# A nanobody against GspS-beta

The target is GspS-beta, a type II secretion system pilot lipoprotein from Vibrio owensii.

Target sequence: MARIQVISLLLLGATIQGCTAQSHYHQAITNQLAQNRSSLLIHDTQSLTGLNIIDSEVKDDTIQLTVQMPTLTESQAKTLPTSIAQAYCTQSDTLRLLNSGVRYHLSVLNQQLVPLTSFYVDSSQCP

Starting nanobody, numbered sequentially along the chain: EVQLVESGGGQVETGGSLRLSCQASGSLLSFAMMAWFRQRPGKEREFVATINIRTSDITYGSSVKGRFTISRDNAKSTVYLQMNSLKPEDTAVYYCYAIKNARESWGQGTQVTVSS

This is the structural model for those sequences.
């Protein structure tokens, strides 16, 4: 029992280190993809599903978006995460980024800049 | 960390004018949006005016449109609210607001009192 656990720890240790090196390389690529997309989004304030993008910033693998929703009720805001995820999963450019490990975090404000909702979109939400 | 410092509040008679200033930490050009809000006695905080730093688009609340003007001085990293034709209903604490790095920040507020 203890000898099997020691062997498993050594194998997990070697596997974890190999995955850690590949993970850092993948994270660097993912971060660069997110940075490139975030820069484009700042210059196009209505790019994703008609959202008014106020600001975009990258943190690690996540594109942090602050968006403003014109003429949206709080009840409509409750269904927004599903609607946005579906739209991002069906648009080839955003789906490609999601499948590369990029995710989005949306902070949604109404017309009076009052927070309505916030949520993540990632590849796990795509069929 | 974003710091926003309001100044220029005070007491003024009906029909008078005041200019509020909001000095932001760092370069104003690094901000996405700056705004003024106010909280009148017994009321929720409400939107007054915004300026999108990237597009220069300006929006006003309906109760202040035509009387208030938002502007900026990039060299001083400062946003202004010129308040003209002041009414007693404009009595409130006025707050500076900013969006930078996809995050919201608030100033501590400055009191404006409009006497009859």

All structures and binding outcomes here are computed, not measured.

## CDR3 and the target's strands

Is T50→V/Y97→H/A102→L likely to hurt the interaction with the target?

Prediction: Yes, badly. In the starting nanobody, our parent sequence, T50 in CDR2 grazes target L113 and Y97 in CDR3 rests against it. A102 meets target Q64 and makes backbone hydrogen bonds to D55 and T66. Leucine may crowd that spot, but the variant has no reliable placement to inspect.

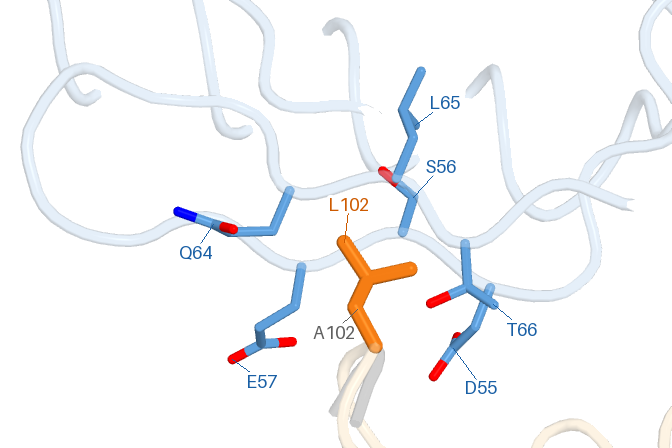
A102→L near target D55, Q64 and T66, with the variant overlaid on the parent's pose (old side chain gray, new orange, target blue). Dashes in these pictures mark polar contacts in a single prediction; some don't hold up in repeat predictions, and the text doesn't count them.

What happens to affinity when Y97→F/E104→F is introduced?

Prediction: It falls, and the pose becomes uncertain. Y97 loses its hydroxyl, while E104, which only brushes target L109, L113 and P115, trades its charge for a ring. Either could be responsible.

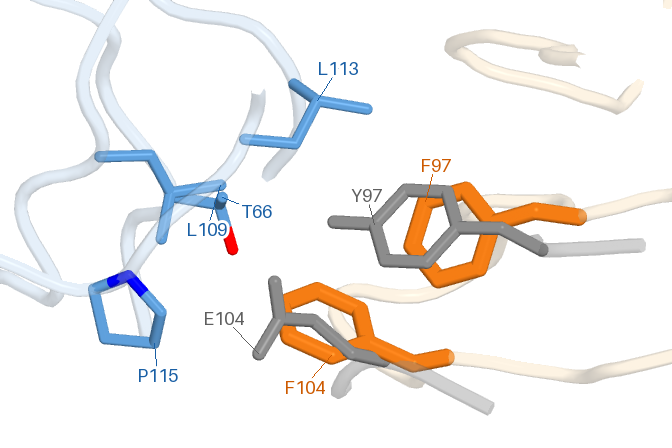
E104→F and Y97→F with target T66, L109, L113 and P115.

## CDR1, CDR2 and the region around target D55

Is binding lost with L29→S/F31→Y/R54→I?

Prediction: Yes, it declines sharply, with no dependable pose. The CDR1 residues L29 and F31 have no lasting target contact. R54 in CDR2, however, lies against target I42, hydrogen-bonds to the backbone of target I54 and forms a salt bridge with D55. Isoleucine's side chain can make neither polar interaction, so it is the likeliest cause.

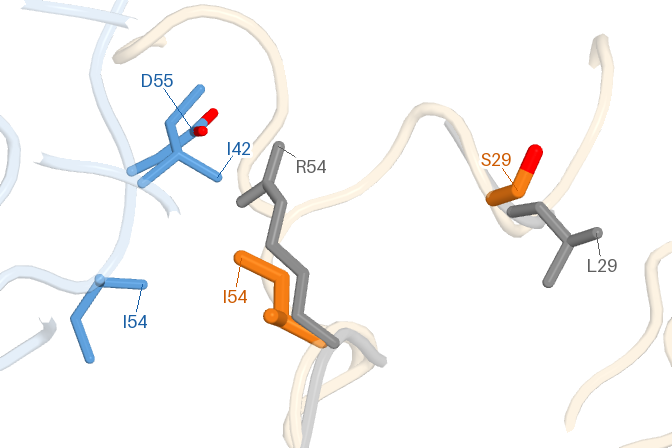
R54→I and L29→S overlaid on the parent's pose, with target I42, I54 and D55.

Would F31→Y/N101→R hurt the interaction?

Prediction: No, it should help, and this becomes the parent sequence. Y31, like F31, has no lasting contact. R101 in CDR3 keeps asparagine's backbone hydrogen bond to target D55 and its contact with E57. A positive charge may suit these acidic neighbors, but the unchanged contacts do not explain the gain.

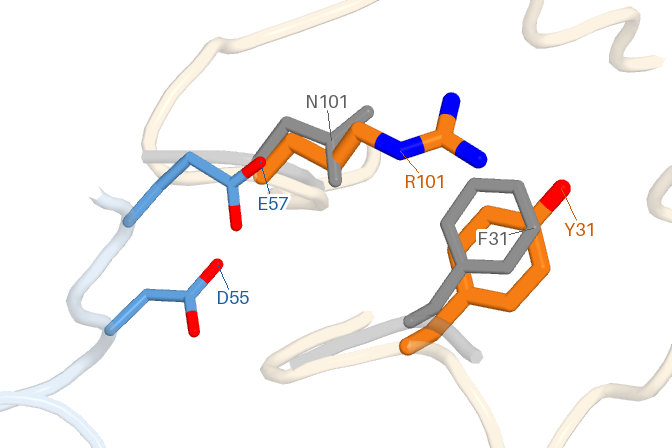
N101→R and F31→Y with target D55 and E57.

How does affinity respond to R54→F/Y97→M/K100→Y?

Prediction: It falls steeply, and no trustworthy complex emerges. Phenylalanine cannot pair with target D55 as R54 does, and methionine removes the ring beside target L113. K100 in CDR3 only skims D55, so it seems to have less to lose.

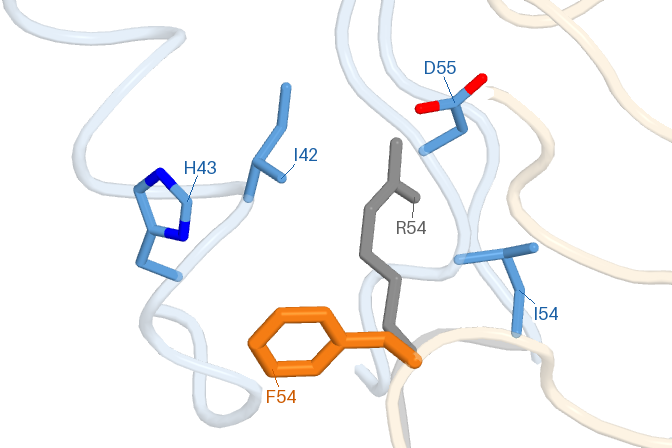
R54→F overlaid on the parent's pose, with target I42, H43, I54 and D55.

## The hydrophobic contacts at target I54 and L113

Is binding lost with A35→Y/I99→M?

Prediction: Yes, it drops heavily, leaving the pose unresolved. A35 in CDR1 lies at the edge of target L113, and I99 in CDR3 leans on target I54. Tyrosine may be too bulky, or flexible methionine may fit less well than branched isoleucine.

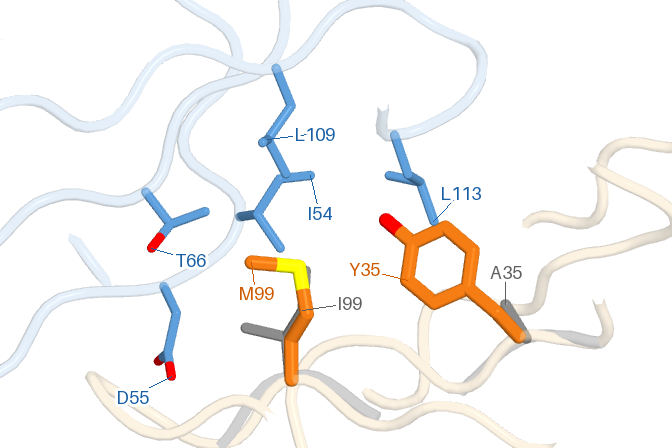
I99→M and A35→Y overlaid on the parent's pose, with target I54, D55, T66, L109 and L113.

Is A35→G/R54→M likely to weaken the interaction?

Prediction: Yes, greatly, with no reliable placement. Glycine removes the methyl group near target L113. Methionine keeps much of arginine's length but has no charge for target D55, which hints that reach alone is insufficient.

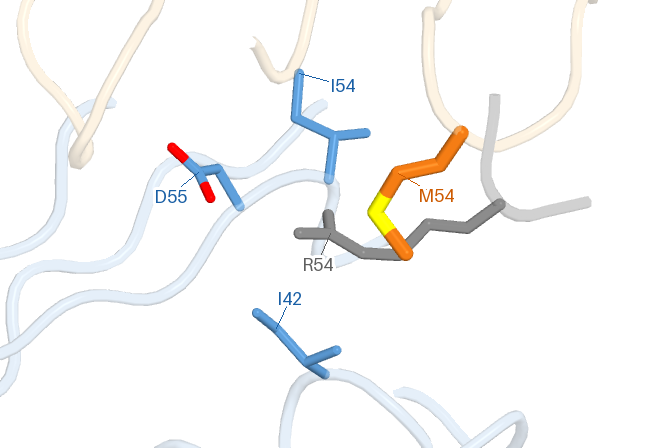
R54→M with target I42, I54 and D55.

What does M33→V/R54→H/Y97→V do to affinity?

Prediction: It falls a long way, and the pose is uncertain. M33 in CDR1 spans target I54 and L113, so the two valines shrink the side chains around L113. Histidine, short and mostly neutral, is probably a poor substitute in R54's salt bridge.

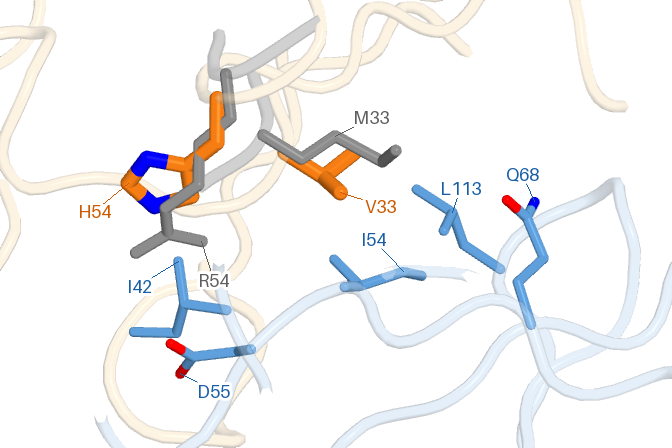
R54→H and M33→V with target I42, I54, D55, Q68 and L113.

Is binding lost with Y97→L/A102→G?

Prediction: Yes, it declines severely, without a dependable pose. Leucine offers target L113 a hydrophobic partner but no ring. Glycine removes the side chain near target Q64 and may loosen the backbone that bonds to D55 and T66.

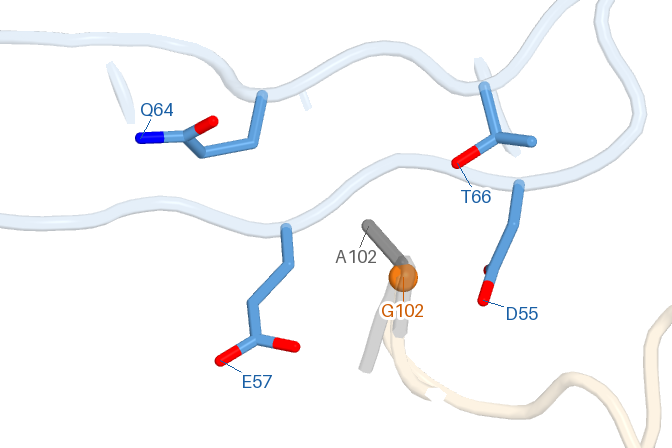
A102→G with target D55, E57, Q64 and T66.

## The loops along target D55 to E57

Would R54→Y/Y97→Q/K100→N harm the interaction?

Prediction: Yes, considerably, and the nanobody cannot be placed with confidence. Both positive charges being replaced sit near target D55, and tyrosine cannot form R54's salt bridge. Glutamine also puts a polar amide where Y97's ring meets L113.

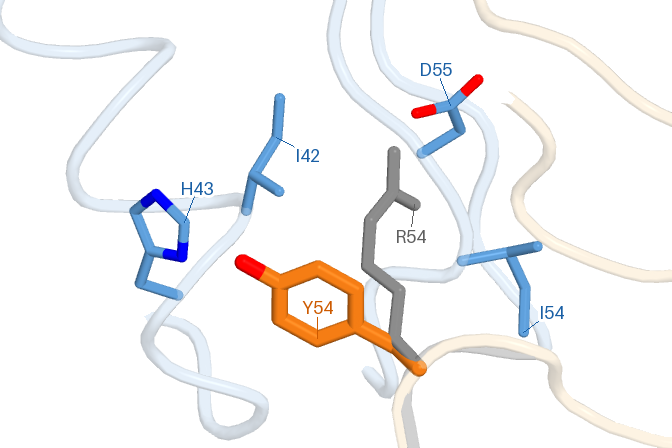
R54→Y overlaid on the parent's pose, with target I42, H43, I54 and D55.

What happens to affinity with M33→V/K100→V/A102→V?

Prediction: It rises, and this becomes the parent sequence. V102 keeps the backbone hydrogen bond to target D55 and loses the one to T66, but now nestles against D55, S56 and E57 as well as Q64. V100, like lysine, only grazes D55. V33 keeps target L113 but lets go of I54. Binder A32 and I99 also lose I54, and T50 loses L113. The broader fit of V102 may outweigh these losses, though the three changes come together. Valine at 33 is evidently tolerated here, which points to the other changes in its earlier round.

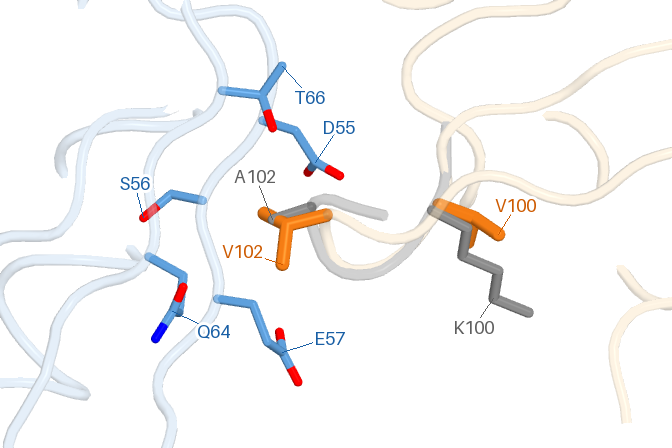
A102→V and K100→V with target D55, S56, E57, Q64 and T66.

Is binding lost with V33→W/R54→H/V102→Y?

Prediction: Yes, it declines sharply, with no settled pose. Large rings replace compact valines beside target L113 and along D55 to E57, where they may not fit. R54's salt bridge is probably forfeited too.

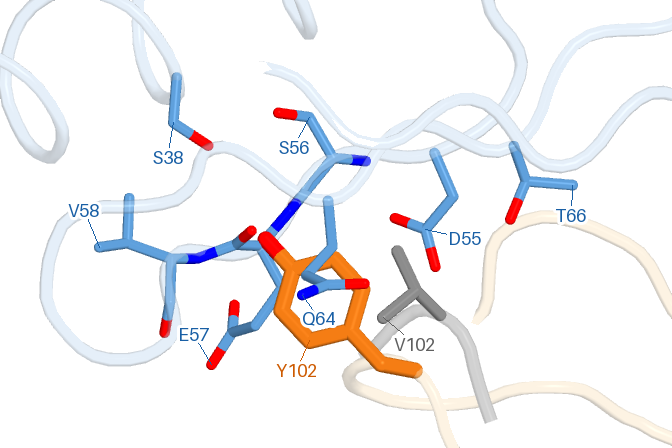
V102→Y overlaid on the parent's pose, with nearby target residues including D55, S56, E57 and Q64.

Is R54→G/Y97→F/V102→L likely to hurt the interaction?

Prediction: Yes, badly, and the nanobody moves to a different pose. G54 has no lasting contact. F97 now meets target Y25 and I29 instead of L113, while L102 lies against target D93, R96 and L97. These new contacts more likely reflect loss of the original fit than a useful second site.

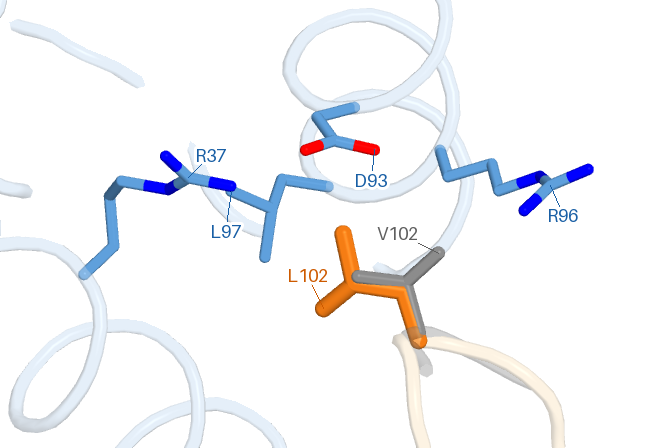
V102→L with target R37, D93, R96 and L97, the parent nanobody overlaid on the new pose.

What happens to affinity when V100→K/R101→N/V102→A restores the starting CDR3?

Prediction: It falls. K100 and N101 make the same contacts as the residues they replace. A102 keeps the backbone bond to target D55 and the contact with Q64, but no longer fits against D55, S56 and E57. Binder V33 also loses L113. This supports the value of the three CDR3 changes as a group.

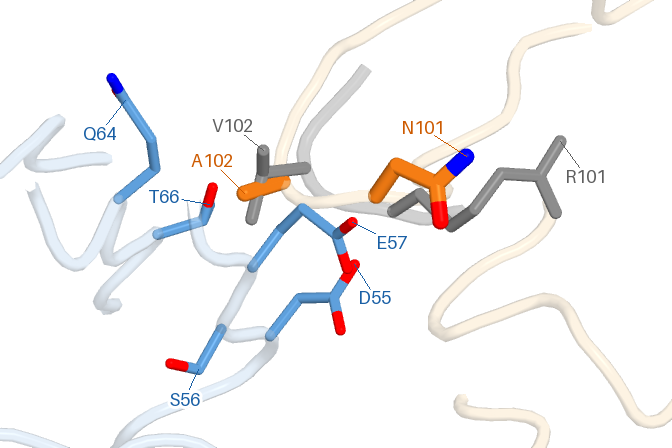
V102→A and R101→N with target D55, S56, E57, Q64 and T66.

Is binding lost with R54→G/R103→Y?

Prediction: Yes, it drops steeply, and the pose is unreliable. R103 in CDR3 has no lasting target contact, so the likelier cause is removal of the R54 side chain that engages target I42, I54 and D55.

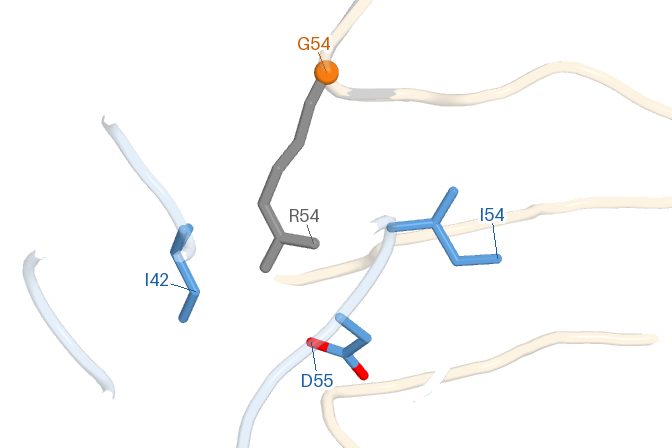
R54→G overlaid on the parent's pose, with target I42, I54 and D55.

## The whole interface

The best design carries F31→Y/M33→V/K100→V/N101→R/A102→V. It is predicted to bind far better than the starting nanobody, with moderate confidence in its interface.

Final sequence: EVQLVESGGGQVETGGSLRLSCQASGSLLSYAVMAWFRQRPGKEREFVATINIRTSDITYGSSVKGRFTISRDNAKSTVYLQMNSLKPEDTAVYYCYAIVRVRESWGQGTQVTVSS

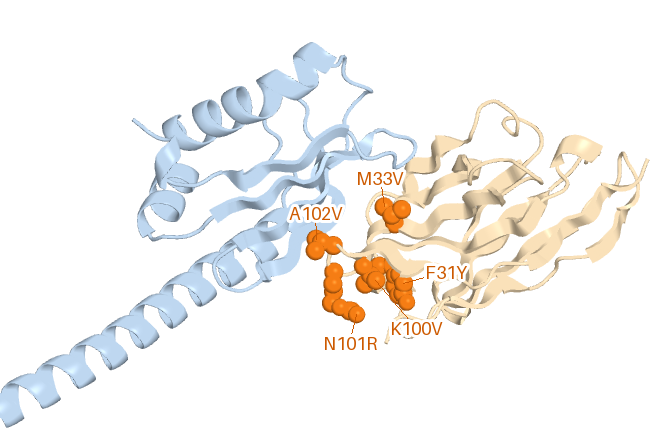
The final complex, with the target pale blue, the nanobody pale orange and side chains that differ from the start as orange spheres.

The predictions favor a binder built around target D55. Binder R54 supplies its salt bridge, A32 and I99 rest against it, and the backbones of R101 and V102 hydrogen-bond to it. Along target D55 to E57 and Q64, they favor arginine at 101 with compact valines at 100 and 102. Around target L113 they favor hydrophobic and aromatic side chains, namely V33, Y97 and framework F37, with framework F47 against neighboring Q112.

They argue against replacing R54 or Y97, placing glycine, leucine or tyrosine at 102, and disturbing A35 or I99. Every such variant is predicted to bind worse, though each carries other changes, so no single substitution is shown to be the cause.